Client: My target is the flagellar protein FliJ from an unclassified Armatimonadota bacterium.

Its sequence is: MAKFKFRLETVRKVRDRAREDAKREYLEAIARRVQAEAERDEIQKRLAAIASFPARDITDRFSQDAMILRLTDDVSSQETVISILLIEEDEARRAYLQARQDAEAIERLREKRHAEWLAEEDRLENLALDEWATQRRWA

The starting binder is this nanobody: QVQLVESGGGLVQAGGSLRLSCAASGITSNIYGGAWYRQDPGKQRALVARITSKGYTVYDDSVKGRFTISRDNAKNTVHLQMNSLKPEDTAVYYCNAVFLELNRGYWGQGTQVTVSS

This is the structural model for those sequences.
């Protein structure tokens, strides 16, 4: 069987690699954001726990207030980290979706060319059979 | 210890321009992402502009087209170019910078911007 040759095979391979690279970057961005959210949530749990304990005297009250202020600042810090990671995740998602579309588009073109090639092989075989049948009548 | 030092605030006439700068010291890592917030009396800090490590930016709707956030990795600084200033822009402006190596954001001390009619 003659082999099918796709003229844009190098382009297809480049787009496949770009898709895989963009996918990896997107998954890494998700992981960083999820980790930062987990850290923020843990700090919020500590803040809620401290706020729920009644102070026993004025010295205990000062210590509790200081811890609440510190944990509130820590939450604010993590929220600024999360805010940046969300923007980067969205940009990575968009890049991955574009790379996937590009790879799928060239893959669909390859499939179309392969189907056209198969149809032309069938046409050529039928012409050969017809020529053989015509030649047999002369014999 | 990490410190952020803001500069460039002050008094300016409406329609004028200011350039705020924020420099990080006490750390060798580059700023991963930077932001400028504003605070009005009795209110929480509100985002004005943010820039990521890859240069993507987000702006509050009220400042789009007038303010530009930028960063300089060589100097480890974040800047806010404030053009076409209005009296409504009067506030204390705070720099925020995120360092992924430390998994932490830091705040500057704030700089006053006053825009007169």
């Amino acid at each position: 069987m003659a082999k099918f040759k796709f003229r844009l095979e190098t382009v297809r391979k480049v787009r496949d690699r770009a898709r895989e690279d963009a996918k990896r970057e997107y998954l890494e961005a998700i992981a960083r954001r999820v980790q930062a959210e987990a850290e923020r949530d843990e700090i919020q749990k500590r803040l809620a726990a401290i706020a729920s304990f009644p102070a026993r005297d004025i010295t205990d009250r000062f210590s509790q207030d200081a811890m609440i202020l510190r944990l509130t600042d820590d939450v604010s810090s993590q929220e600024t980290v999360i805010s940046i990671l969300l923007i980067e995740e969205d940009e990575a998602r968009r890049a991955y979706l574009q790379a996937r579309q590009d790879a799928e588009a060239i893959e669909r073109l390859r499939e179309k060319r392969h189907a056209e090639w198969l149809a032309e092989e069938d046409r050529l075989e039928n012409l050969a059979l017809d020529e053989w049948a015509t030649q047999r009548r002369w014999a | 210890q990490v410190q952020l030092v803001e500069s460039g605030g002050g008094l300016v006439q409406a329609g004028g321009s200011l350039r705020l700068s924020c420099a990080a010291s006490g750390i060798t890592s580059n700023i991963y992402g930077g932001a400028w917030y504003r605070q009005d009396p009795g209110k929480q800090r509100a985002l004005v502009a943010r820039i990521t490590s890859k240069g993507y930016t987000v702006y509050d709707d009220s400042v789009k087209g007038r303010f530009t956030i930028s960063r300089d990795n060589a100097k480890n600084t974040v800047h806010l170019q404030m053009n076409s200033l209005k009296p409504e822009d009067t506030a204390v402006y705070y720099c925020n910078a995120v360092f992924l190596e430390l998994n932490r954001g830091y705040w500057g001390q704030g700089t006053q911007v006053t825009v007169s009619s």

Where does it sit?

Consultant: On a helical surface where the target's hydrophobic Val81, Ile84 and Ile87 lie among polar Ser77 and Thr80 and acidic Asp74, Glu88 and Glu91. All structures and binding changes here are computed predictions, not measurements. Numbering runs sequentially along each chain, without an antibody scheme. Each step mutates the parent sequence, meaning the best design so far.

Client: In the binder's CDR2, Ser53 makes side-chain and backbone hydrogen bonds to target Glu88. How would you characterise the impact of S53Y on the bound state?

Consultant: It is predicted to be essentially unaltered, so the parent sequence stays. Tyrosine only grazes Glu88, which suggests those bonds are dispensable.

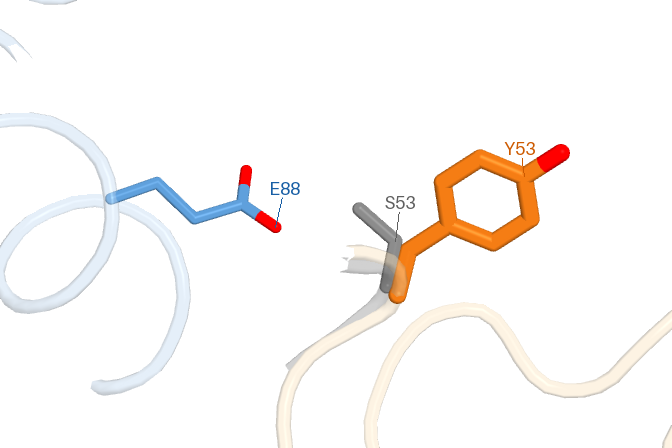
S53Y beside target Glu88, with the old side chain gray, the new one orange and target residues blue. Here and below, any dashes link polar atoms that lie close in one sampled model; some don't hold up in repeat predictions, and the text doesn't count them.

Client: Binder Arg104, in CDR3, forms a salt bridge with target Asp74. Would you expect R104L to destabilise the complex?

Consultant: Yes, the complex is predicted to be destabilised, and Arg104 stays. The variant cannot be placed reliably, so its contacts are unknown, but leucine's inability to pair with an acid is a plausible cause.

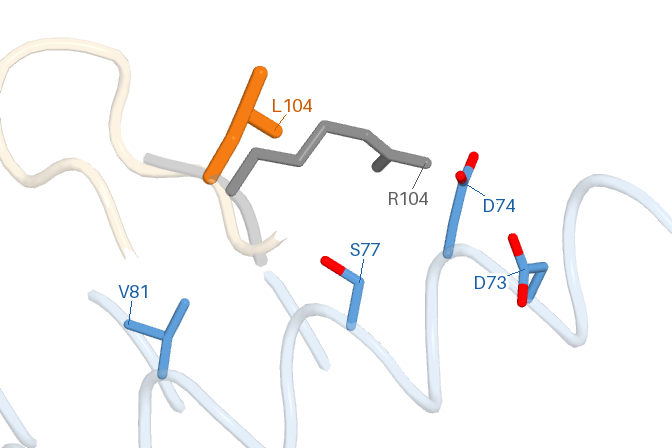
R104L with target Asp73, Asp74, Ser77 and Val81.

Client: Binder Tyr32, in CDR1, rests against target Ile84 and Glu88 and hydrogen-bonds to the latter. Would Y32R/R104L, which also replaces Asp74's partner, loosen the binder's hold?

Consultant: Yes, the modelled hold loosens greatly, and the pair is dropped. No dependable bound arrangement emerges. Since this fares worse than R104L alone, arginine probably substitutes poorly for the aromatic ring beside Ile84.

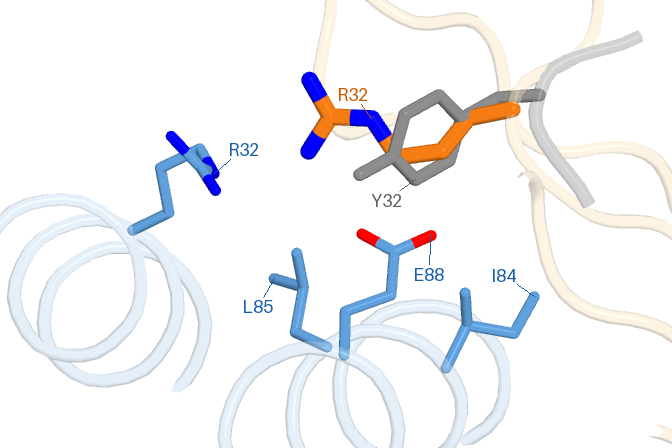
Binder Y32R with target Arg32, Ile84, Leu85 and Glu88.

Client: Y32A/Y56S removes that same ring and the one on CDR2's Tyr56, which lies against target Glu91. Does it make the binder bind better?

Consultant: No, predicted binding stays about the same, and neither mutation is kept. Ala32 has no lasting contact, while Ser56 hydrogen-bonds to Glu91. Binder Tyr37 and Arg50 gain hydrogen bonds to target Thr80 and Ser83 respectively, and binder Arg45 pairs with target Asp73. Meanwhile, binder Val58, Asn103 and Arg104 lose their respective links to target Ile87, Glu39 and Asp74. These gains and losses may cancel.

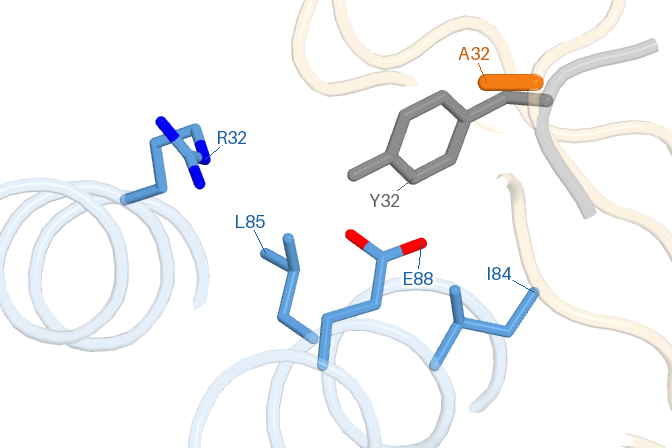
Binder Y32A with target Arg32, Ile84, Leu85 and Glu88.

Client: Binder Val98, in CDR3, nestles against target Val81 and Ile84. What does V98Q do to the bound state?

Consultant: It is strongly destabilised in the prediction, so valine stays. The binder's placement becomes uncertain. Glutamine is longer and polar, and this hydrophobic patch probably offers its amide no partner.

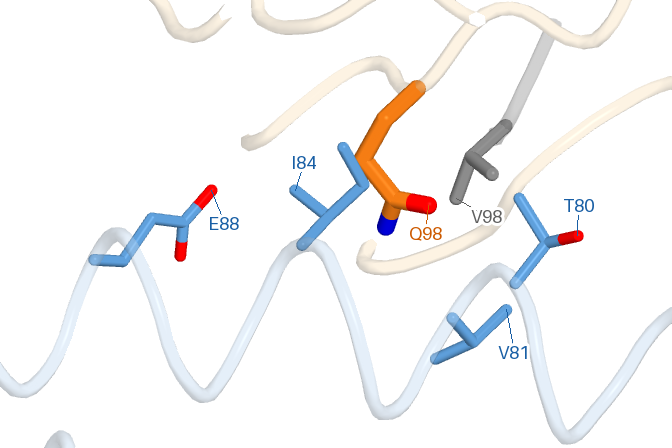
V98Q with target Thr80, Val81, Ile84 and Glu88.

Client: Binder Tyr56 touches target Glu91, while CDR3's Asn103 hydrogen-bonds to target Glu39 and, through its backbone, Gln78. Would you expect Y56R/N103M to destabilise the complex?

Consultant: No, the complex is predicted to be stabilised, and this becomes the parent sequence. Arg56 forms a salt bridge with Glu91 and leans on target Ile87. Met103 gives up Glu39, keeps the backbone bond and lies across target Arg32, Gln35 and Ala36.

The binder's Tyr37 and Arg45 links appear again and its Arg50 meets target Ser83, while its Val58 and Trp107 lose packing against target Ile87 and Thr80. Charge pairing and broader packing could both help, but this step cannot separate the mutations.

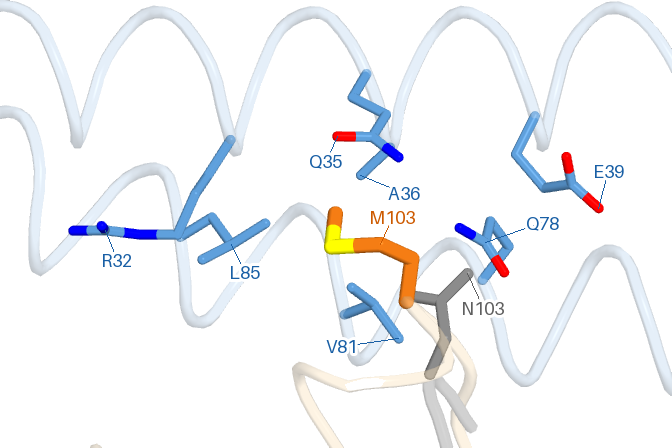
N103M with target Arg32, Gln35, Ala36, Glu39 and Gln78.

Client: With binder Met103 now against target Arg32, Gln35 and Ala36, would M103Y loosen the hold?

Consultant: No, the modelled hold tightens, and Tyr103 joins the parent sequence. It touches the same residues and keeps the backbone bond to Gln78, while binder Trp107 gains a hydrogen bond to target Ser76. A flat, rigid ring may cover this patch better than a flexible chain.

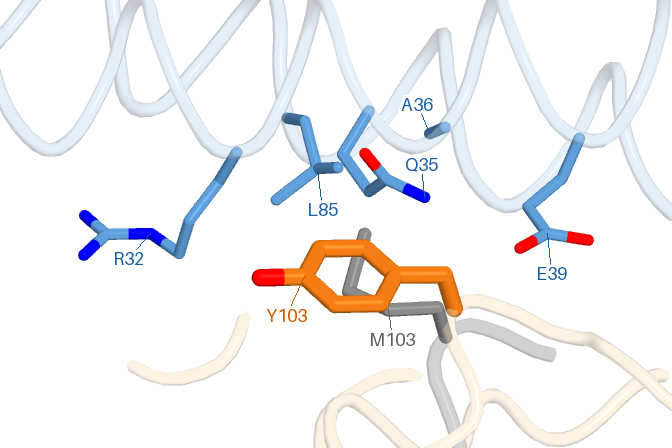
M103Y with target Arg32, Gln35, Ala36, Glu39 and Leu85.

Client: Binder Val58, in CDR2, now only brushes target Ile87. Quick question: does V58I improve binding?

Consultant: No, computed binding stays about the same, so valine remains. Isoleucine also just skims Ile87, suggesting the position is too peripheral for an extra carbon to matter.

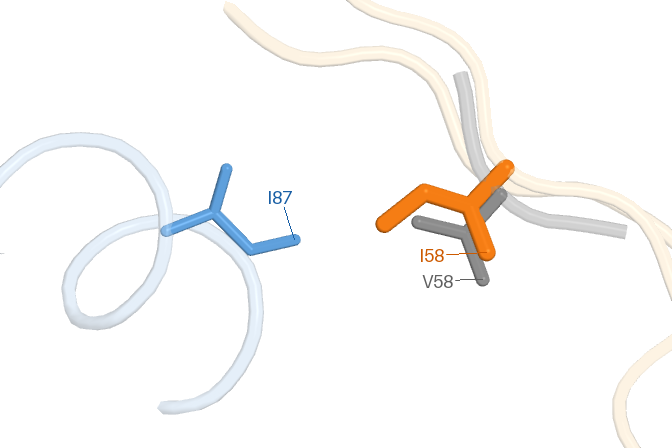
V58I with target Ile87.

Client: Binder Ser29, in CDR1, has no consistent contact, and CDR2's Arg50 lies against target Ser83 and Ile84. How does S29F/R50L affect the bound state?

Consultant: It is predicted to be stabilised, and both mutations enter the parent sequence. Phe29 still has no consistent partner, while Leu50 touches Ile84. Binder Val98 gains packing on Ile84 too, and binder Arg104 loses contact with target Ile43. Leucine plausibly suits this hydrophobic spot better than a charged group, though neither mutation is tested alone.

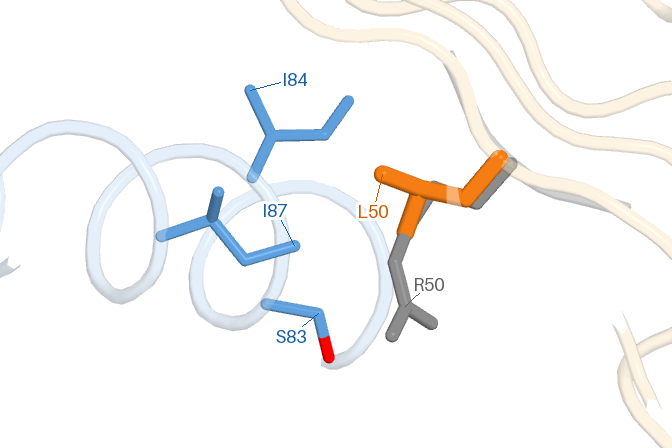
R50L with target Ser83, Ile84 and Ile87.

Client: The binder's CDR1 residues Gly34 and Ala35 lightly touch target Ile84 and Thr80 respectively. Would G34W/A35N destabilise the complex?

Consultant: Yes, the predicted destabilisation is large, and both are discarded. There is no trustworthy structure to inspect. Larger side chains may crowd the target helix or disturb the nanobody's fold, and either mutation could be responsible.

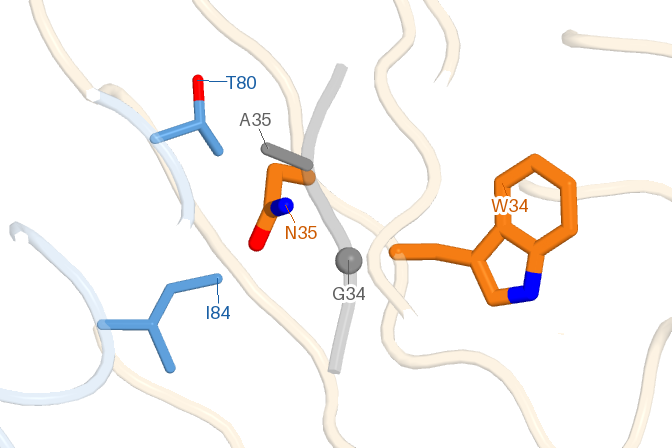
G34W/A35N with target Thr80 and Ile84.

Client: Binder Leu50 contacts target Ile84, and CDR3's Tyr106 makes a backbone hydrogen bond to target Ser77. Would you expect L50I/Y106F to loosen the hold?

Consultant: No, the expected hold is about the same, and the parent sequence stands. Ile50 contacts target Ile87 instead, apparently an even hydrophobic trade. Phe106 keeps the backbone bond, which needs no side-chain hydroxyl on the binder.

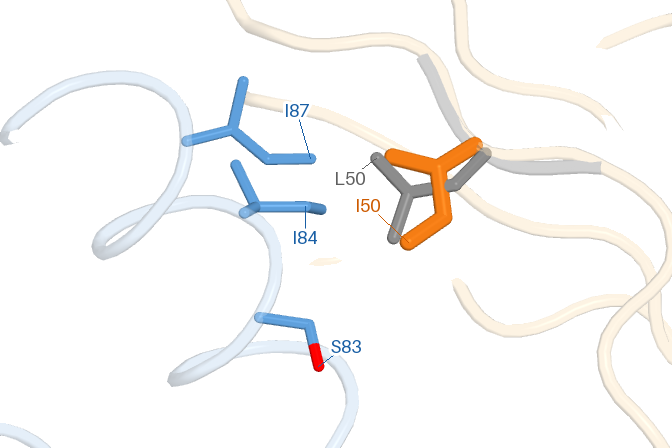
L50I with target Ser83, Ile84 and Ile87.

Client: In CDR3, Asn96 hydrogen-bonds to target Ser77 and touches Thr80, while the binder's Gly105 backbone also bonds to Ser77. Does N96L/G105L bind better?

Consultant: No, it is predicted to bind far worse and is set aside. Its docking is too uncertain to assign contacts. Leucine cannot reproduce asparagine's side-chain bond, and bulk replacing glycine may obstruct a close approach, but their effects are not separated.

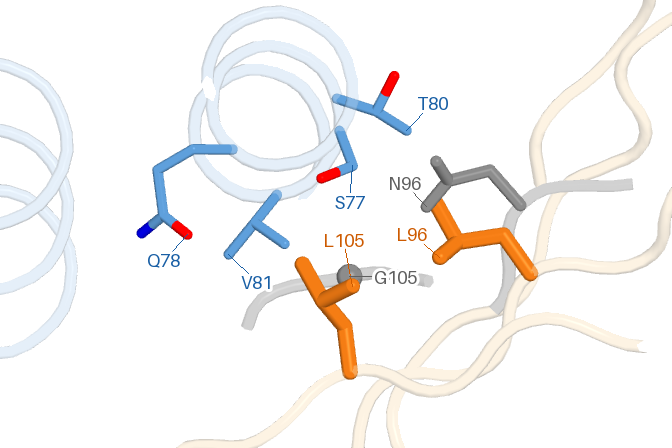
N96L/G105L with target Ser77, Gln78, Thr80 and Val81.

Client: How would you characterise N96Y alone, replacing that same partner of target Ser77 and Thr80?

Consultant: The modelled bound state is greatly destabilised, so Asn96 stays. Tyrosine does hydrogen-bond to Ser77 and press against target Ser77, Thr80 and Val81, and binder Tyr37 gains packing on Thr80. However, binder Tyr32, Val98 and Tyr103 lose contact with target Ile84, Thr80 and Ala36 respectively. The ring may act as a wedge, gaining local contacts at the wider interface's expense.

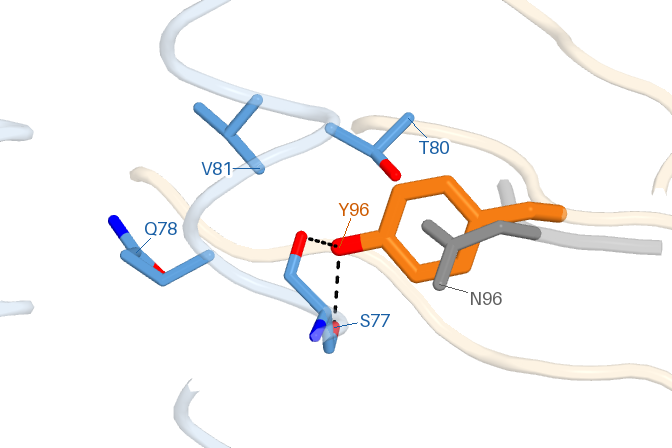
N96Y with target Ser77, Gln78, Thr80 and Val81.

Client: Binder Thr52, in CDR2, sits against target Ile84, Ile87 and Glu88. Would you expect T52I to destabilise the complex?

Consultant: No, predicted stability stays about the same, and threonine is retained. Isoleucine keeps those neighbours. Binder Arg56 shifts its packing from target Glu91 to Ile87, and binder Arg104 regains target Ile43. Binder Tyr32 loses target Leu85, and binder Ser53 loses a hydrogen bond to Glu88. The exchanges seem to balance.

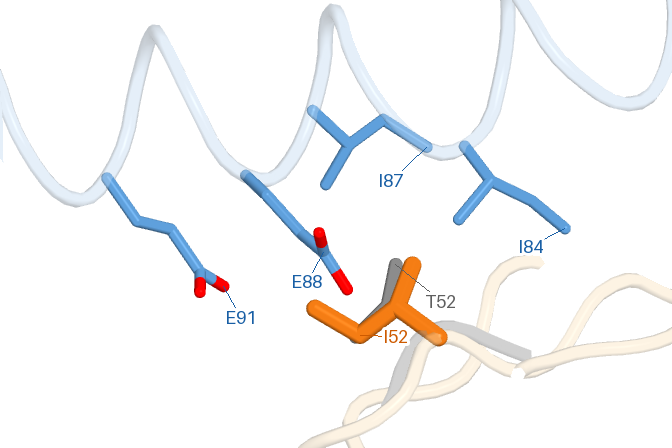
T52I with target Ile84, Ile87, Glu88 and Glu91.

Client: Binder Tyr103 covers target Arg32, Gln35 and Ala36, with its backbone bonded to Gln78. Would Y103F loosen the hold?

Consultant: No, the computed hold is essentially unchanged, so tyrosine stays. Phenylalanine preserves those contacts, although binder Tyr32 loses target Leu85. The ring appears to matter more than its hydroxyl.

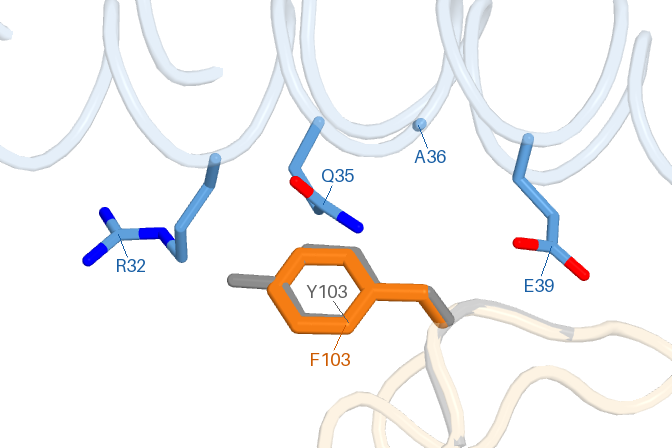
Y103F with target Arg32, Gln35, Ala36 and Glu39.

Client: Binder Gly33, in CDR1, just reaches target Ile84, and binder Asn96 engages target Ser77 and Thr80. Does G33N/N96R improve binding?

Consultant: No, predicted binding is far worse, and the parent sequence is kept. The binder finds no reliable placement. Crowding by arginine would fit the other losses at position 96, but replacing glycine could also contribute.

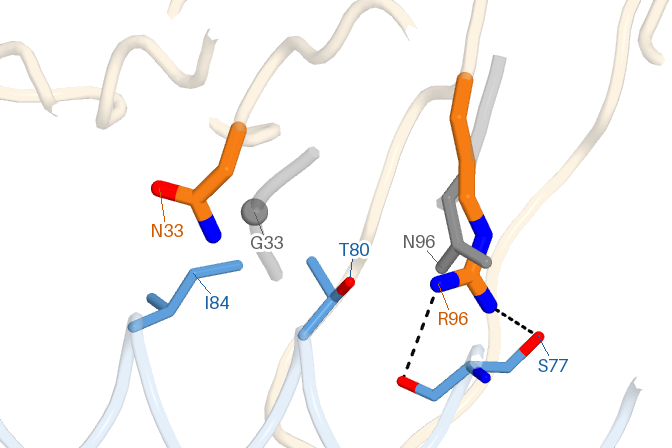
G33N/N96R with target Ser77, Thr80 and Ile84.

Client: Which design comes out best overall?

Consultant: The one carrying S29F/R50L/Y56R/N103Y. It is predicted to bind far better than the start, with a confidently modelled interface.

Its sequence is: QVQLVESGGGLVQAGGSLRLSCAASGITFNIYGGAWYRQDPGKQRALVALITSKGRTVYDDSVKGRFTISRDNAKNTVHLQMNSLKPEDTAVYYCNAVFLELYRGYWGQGTQVTVSS

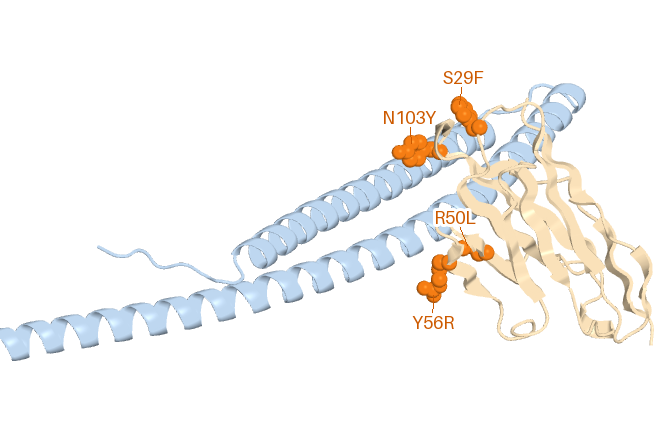
The whole final complex, with the target pale blue, the binder pale orange and side chains that differ from the start as orange spheres.

Client: What does this target want from a binder?

Consultant: The predictions favour a hydrophobic centre over target Val81, Ile84 and Ile87, supplied by binder Val98 and leucine or isoleucine at 50, with Tyr32 and Thr52 alongside. They also favour an aromatic ring at binder position 103, against target Arg32, Gln35 and Ala36.

Around that centre, binder Arg45, Arg104 and Arg56 pair with target Asp73, Asp74 and Glu91 respectively. Binder Asn96 and the backbone at 105 and 106 hydrogen-bond to target Ser77, supported by framework Tyr37 and Trp107 nearby. The case for Leu50 and Arg56 is less certain, since each arrives with another mutation. Binder positions 52, 53, 58 and 106 tolerate the substitutions tried, without predicted gain.

The predictions argue against glutamine at binder position 98, leucine at 104 and probably arginine at 32. They also disfavour replacing Asn96 with anything bulkier and, on the evidence of paired mutations only, enlarging Gly33, Gly34, Ala35 or Gly105. Where the binder lies close to this helix, small side chains appear to suit it best.